# Mutating a minibinder against a Fretibacterium rubrerythrin domain

The target was a rubrerythrin diiron-binding domain-containing protein from Fretibacterium.

Target sequence: MTGMGEPFRVSDLLDTLIRLEERGSAFYEDLAARTKSERARALFEELSREEREHEALYSALKKEFGDGAPPDSDRIRHLDTLIRQSFAFEEFRPILKDSDKAWEQAIDFAIQLEKNTAAYVREIRSILRTEAPEVFEAILAEEERHLRMLADYKNEAGF

Starting binder sequence: MSKENKKKAKELKEDRSELFDYNDKIIELFFKLIRIDFDYYDNGGDYKEYKKKIKPVFEKIEKQFEKSEKIMDEIIDLLKKLD

The predicted pose of the binder on its target:
């Protein structure tokens, strides 16, 4: 009867962004720990740090603009579906080795992660019509910079 | 060895592209859900009509997710076979 859940609220949209950034930071931390390239390690550490900064910004927005509703199980399931599709890296972690093919996979997933995050930010900005548009614009600019950094690394690595 | 690895690399790239296409569709469908949700709030909330609108979108999301998971499993299997 209730398998589709209640309509999404502002808090749910911000929770989506928070979870995307949490998973992104963890993804980049894991890549940084595994790479033998100093260039790649510096890149992934920077990306991980910036994802944590974005997570903190969305958490602050949730406290200011969230409606306080606790998530229900169906809404969590929708968020899980989107997060799993955006972050398949948990499936990579056990098998990620120092192999060009595995690293090419990881970089392409990172690029898709940044594209997905930017798409979410643009849509949520449009839906919220927020009092803080400068925050979303700054984050979009950083997500676009992340895409450029990853594309540059991919070209340098010969992917 | 080089030809076999080159074939697997091509399969991995094709699988990634297909996976990302399903994921793009899931994201599109997710924002369709969100727009239906906010229409419900804006229009005074006929829950029965809301449920009718949202049900087929959830069904499409679940189908795309199943396909995405299958492709992800194939990518993982291919990666395990490299080297």

All structures and effects on binding were computed, not measured.

## 1. Y41M, Y50L, M72L and I75S

Binder Y41 and Y50 contacted target P7, with Y41 also hydrogen-bonding to its backbone and touching F8. Binder M72 lay against target A88, E91, F92 and F109, while I75 grazed Q105. The four mutations were predicted to be very harmful. No reliable placement emerged, and no single mutation could be blamed.

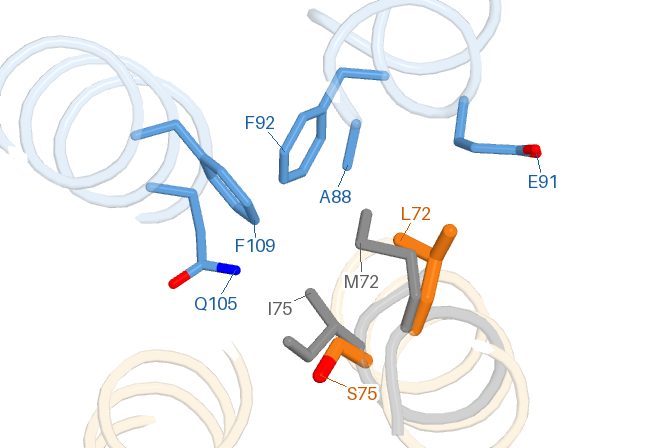
M72L and I75S are overlaid on the earlier pose near target F92, Q105 and F109, with old side chains gray, new ones orange and target residues blue. Only one of the repeated predictions is pictured each time, with dashes for its possible hydrogen bonds; the text follows the consensus of the predictions, so the two can differ.

## 2. K55R

Binder K55, in helix 2, rested against target M4. Arginine was predicted to be harmless but no better, and the starting design remained the running best. R55 kept that contact, probably because both side chains are long and positively charged.

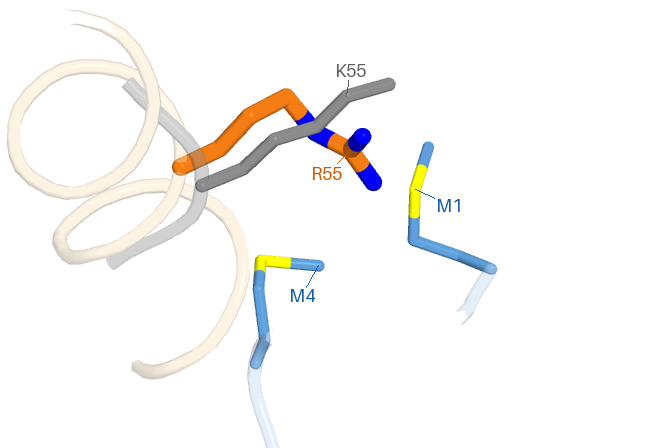
K55R is shown with target M1 and M4.

## 3. R35E, D37Q, I61V and L82V

Binder R35 formed a salt bridge with target E123, and D37 met P7 and hydrogen-bonded to the F8 backbone. Binder I61 had no consistent partner, and L82 touched target K101. The modelled interface deteriorated, leaving no dependable pose. Charge reversal opposite E123 was a plausible but unisolated cause.

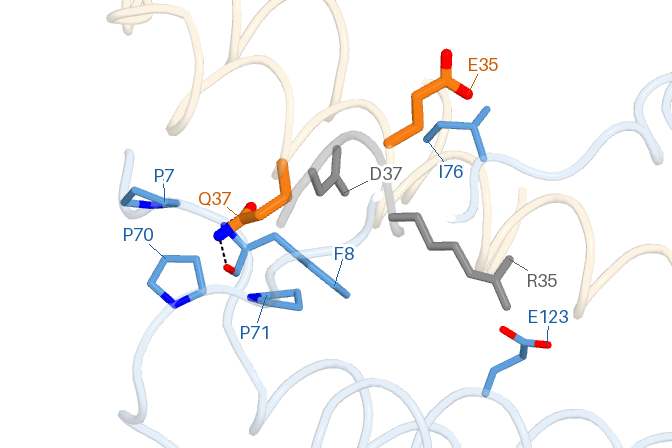
D37Q and R35E are shown with target P7, F8 and E123.

## 4. E69F

Binder E69 only brushed target Q85. The phenylalanine variant was predicted to bind more weakly, and its placement was uncertain. So marginal a contact did little to explain the loss.

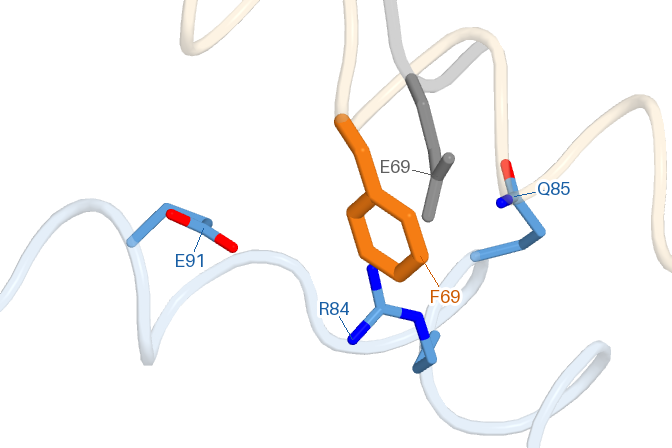
E69F is overlaid on the earlier pose near target R84, Q85 and E91.

## 5. K51I

Binder K51 lay against target M4. Isoleucine was predicted to be harmful. The binder shifted pose and I51 found no stable partner, suggesting that a short, branched side chain could not replace lysine's reach.

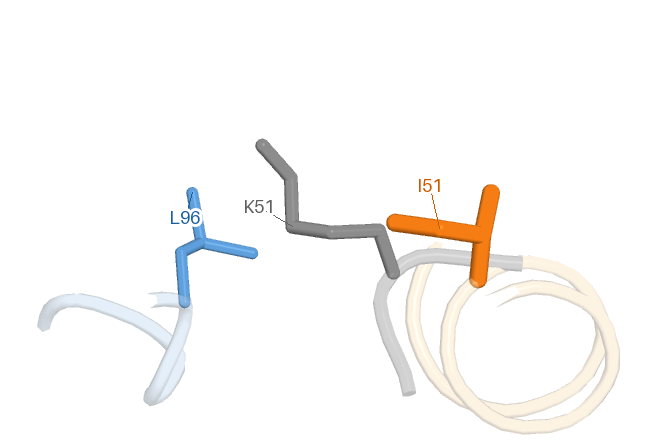
K51I is shown near target L96, with the old binder overlaid on the new pose.

## 6. L79Y

Near the end of helix 2, binder L79 contacted target I95, A102 and Q105. With tyrosine, the modelled interface improved, and this variant became the running best. Y79 lay against target F92, I95, L96 and A102 and hydrogen-bonded to the backbone of I95 and K97. The ring probably filled this hydrophobic patch better while its hydroxyl engaged the loop.

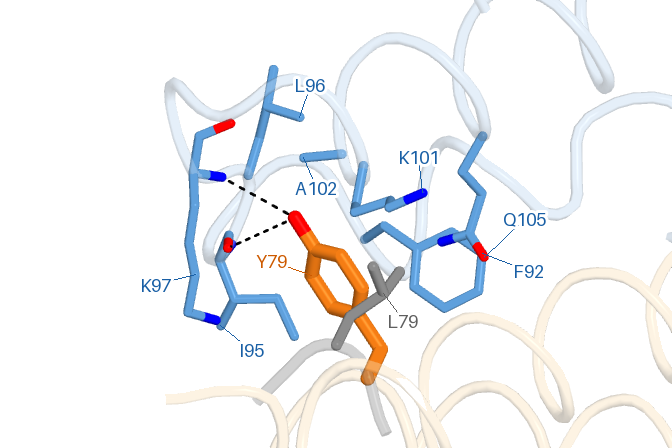
L79Y is shown with target F92, I95, L96, K97 and A102.

## 7. E62I

In the running best, binder E62 touched and hydrogen-bonded to target H78. Much weaker binding was predicted for the isoleucine variant, which had no settled pose. The site probably needed a polar group that a hydrocarbon side chain could not supply.

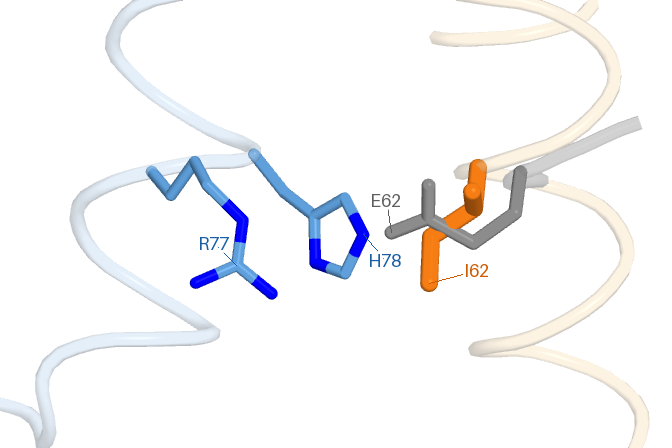
E62I is overlaid on the earlier pose near target R77 and H78.

## 8. L19N

Binder L19, in helix 1, sat against target F109. Asparagine was predicted to be very harmful, and the binder could not be placed reliably. A small polar amide was probably a poor substitute for leucine against an aromatic ring.

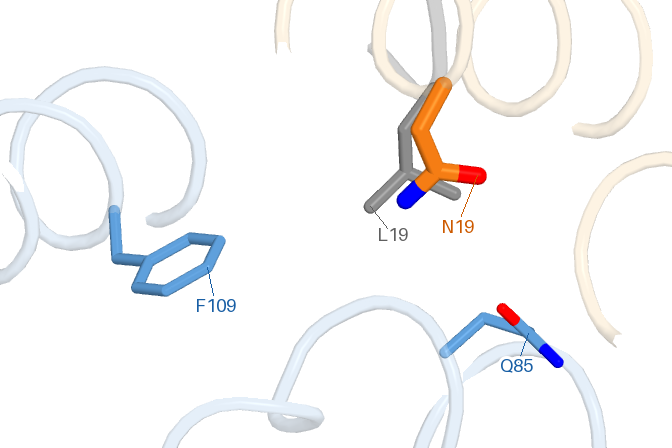
L19N is shown with target Q85 and F109.

## 9. F30Q

Binder F30 contacted target F8, L79, L82 and Y120. The glutamine variant was predicted to bind much more tightly and became the running best. Q30 hydrogen-bonded to target Y120, while binder N23 and I27 gained contact with target L82. Although the surroundings were largely hydrophobic, a slimmer polar residue may have let helix 1 seat better.

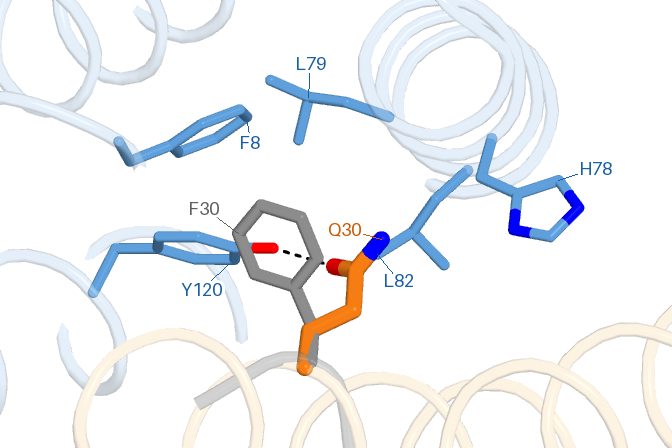
F30Q is shown with target F8, L79, L82 and Y120.

## 10. F31L

Binder F31 lay across target A119, Y120 and E123. The modelled interface deteriorated with leucine. L31 kept the same partners, and binder I34 also reached Y120, so the contacts did not explain the decline.

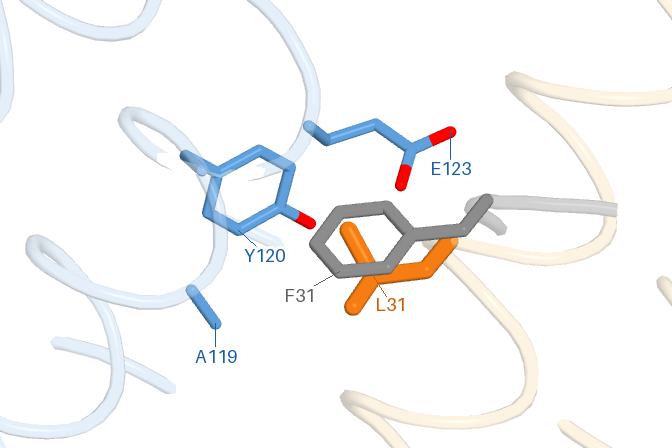
F31L is shown with target A119, Y120 and E123.

## 11. R16A, F20L, L33K and R35Q

Binder R16 formed salt bridges with target E104 and D108 and a hydrogen bond with Q105, while F20 covered D108, F109 and Q112. Binder L33 touched target R75, and R35 paired with E123. Together, the mutations were predicted to be highly harmful. The binder adopted another pose, with A16 at target F8, L20 at Y120 and K33 at F92 and Q105. Losing both arginines' salt bridges may have unseated it, though no mutation was tested alone.

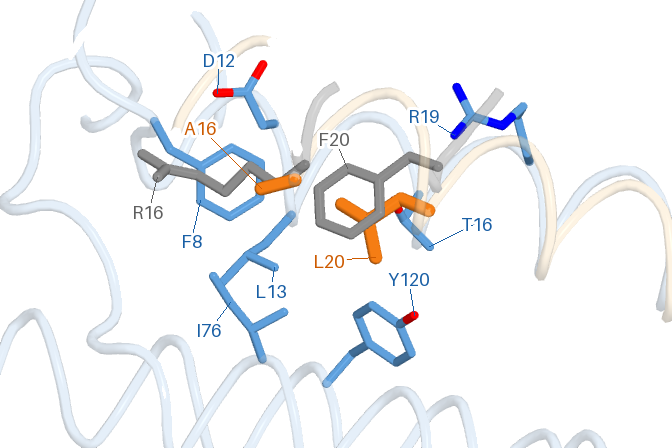
F20L and R16A are shown near target F8 and Y120, with the old binder overlaid on the new pose.

## 12. L19R, D24V, F38Y and Y41E

Binder L19 touched target F109, and D24 hydrogen-bonded to Q112. Binder F38 nestled among target R9, V10, L13 and I127, while Y41 bonded to the P7 and F8 backbone. The modelled interface deteriorated sharply, and no credible pose remained. L19R echoed the loss of a hydrophobic side chain in step 8, but any of the four could have contributed.

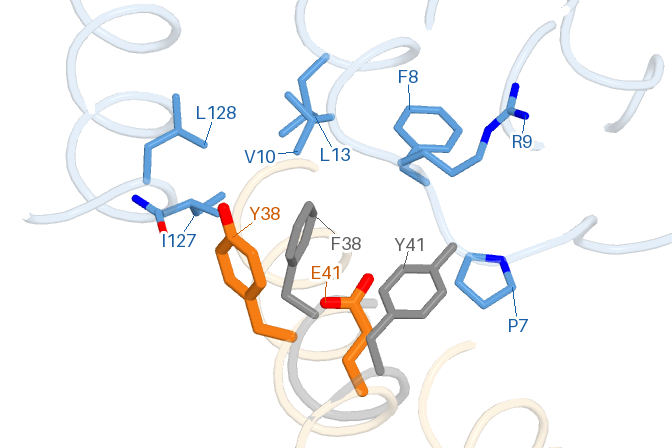
F38Y and Y41E are overlaid on the earlier pose near target P7, F8, L13 and I127.

## 13. D37W

Binder D37 contacted target P7 and F8, hydrogen-bonded to the F8 backbone and formed a salt bridge with R75. The tryptophan variant was predicted to bind far more weakly. W37 still touched P7 and F8 but lost both polar interactions. Its bulk may have hindered a close approach to the loop backbone.

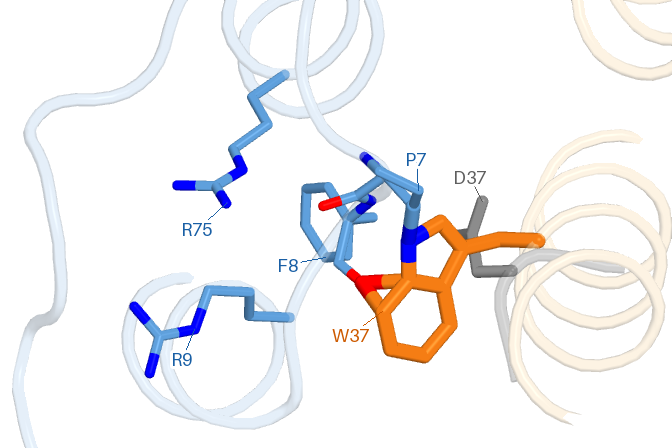
D37W is shown with target P7, F8, R9 and R75.

## 14. F31L, D37Q, I61K and E69K

Binder F31 and D37 had the partners described in steps 10 and 13. Binder I61 now touched target H78, and E69 hydrogen-bonded to Q85. This combination was predicted to be helpful and became the running best.

L31 kept its partners. Q37 lacked the R75 salt bridge but hydrogen-bonded to the backbone of target E6 and, through its own backbone, to F8. K61 bonded to target Q85, while K69 had no lasting contact. Binder N23 gained hydrogen bonds to target Q112, N116 and the S86 backbone. These bonds may have driven the gain, but no single mutation could be credited: F31L alone had been predicted to be harmful, as had the group containing D37Q in step 3.

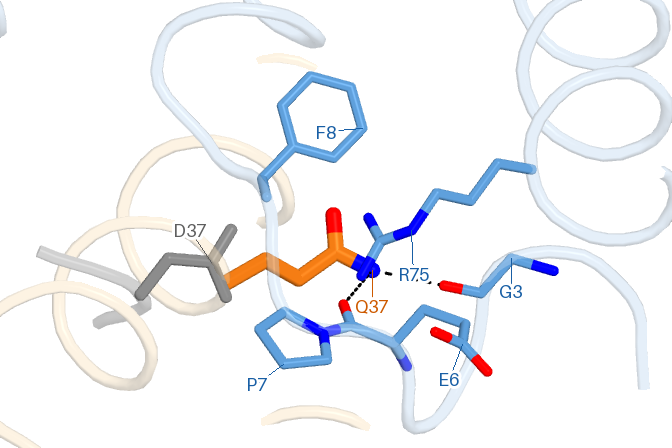
D37Q is shown with target E6, P7, F8 and R75.

## 15. I27E

Binder I27 sat among target S86, N116 and Y120. Glutamate was predicted to be severely harmful. The binder took a different pose, in which E27 touched target F87 and formed a salt bridge with R23. The original site probably could not accommodate a buried negative charge.

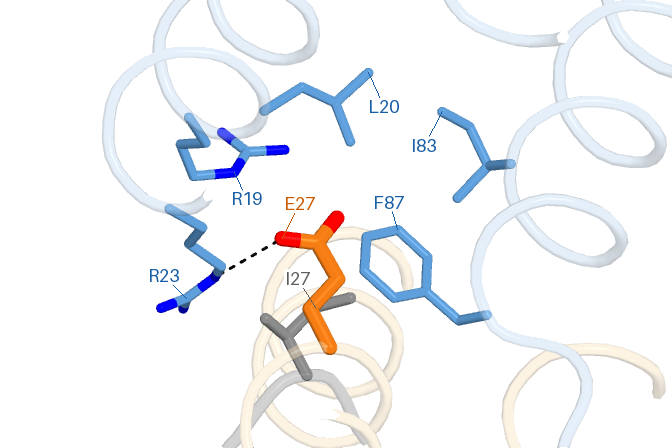
I27E is shown near target R23 and F87, with the old binder overlaid on the new pose.

## 16. N23Q

Binder N23 touched target F89 and hydrogen-bonded to Q112, N116 and the S86 backbone. Glutamine left the modelled interface about as good as before and was not retained. Q23 only skimmed the surrounding target residues, suggesting that the asparagine's hydrogen bonds were not essential.

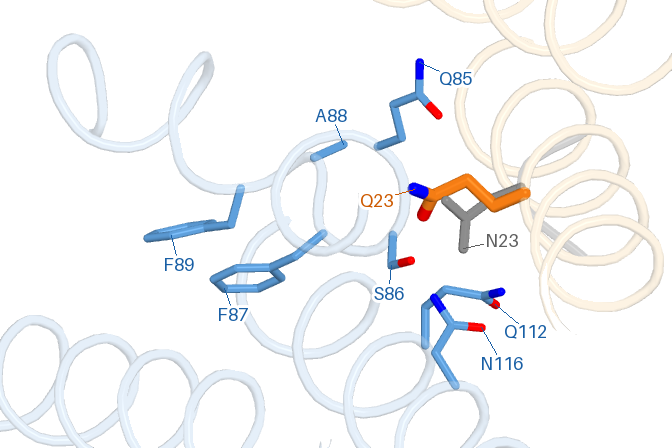
N23Q is shown with target S86, F89, Q112 and N116.

## Resulting design and target preferences

The overall best came from step 14 and carried F30Q, F31L, D37Q, I61K, E69K and L79Y. It was predicted to bind much more tightly than the starting design, with a confidently modelled interface.

Final binder sequence: MSKENKKKAKELKEDRSELFDYNDKIIELQLKLIRIQFDYYDNGGDYKEYKKKIKPVFEKKEKQFEKSKKIMDEIIDLYKKLD

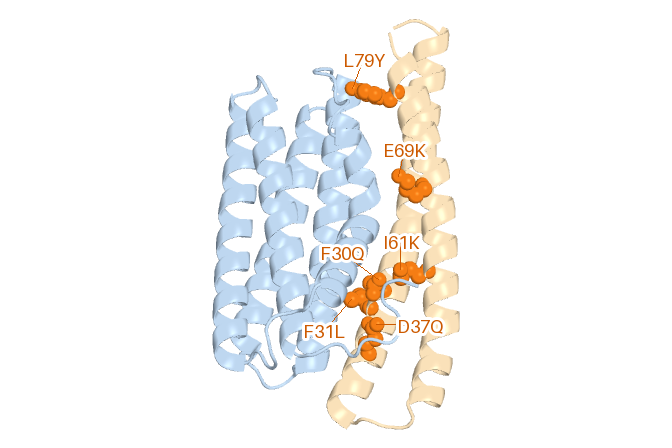
The final complex is shown with the target pale blue, the binder pale orange and side chains that differ from the start as orange spheres.

The predictions favored hydrophobic residues at binder positions 19, against target F109, and 27, beside N116 and Y120. They favored glutamine over phenylalanine at binder position 30, also facing Y120, and tyrosine at 79, against the target's I95–K97 loop. Binder position 37 appeared to need a modest polar side chain beside the target's E6–F8 backbone, and 62 a hydrogen-bonding group near H78 or, in the final model, Q85.

Binder R16 and R35 paired with target E104, D108 and E123, while F20, F38 and Y41 covered F109, L13 and P7, respectively. These positions were mutated only in groups, so their individual importance remained uncertain. Conservative changes at binder positions 23 and 55 were tolerated. The predictions disfavored asparagine at binder position 19, glutamate at 27, tryptophan at 37, isoleucine at 51 or 62 and phenylalanine at 69.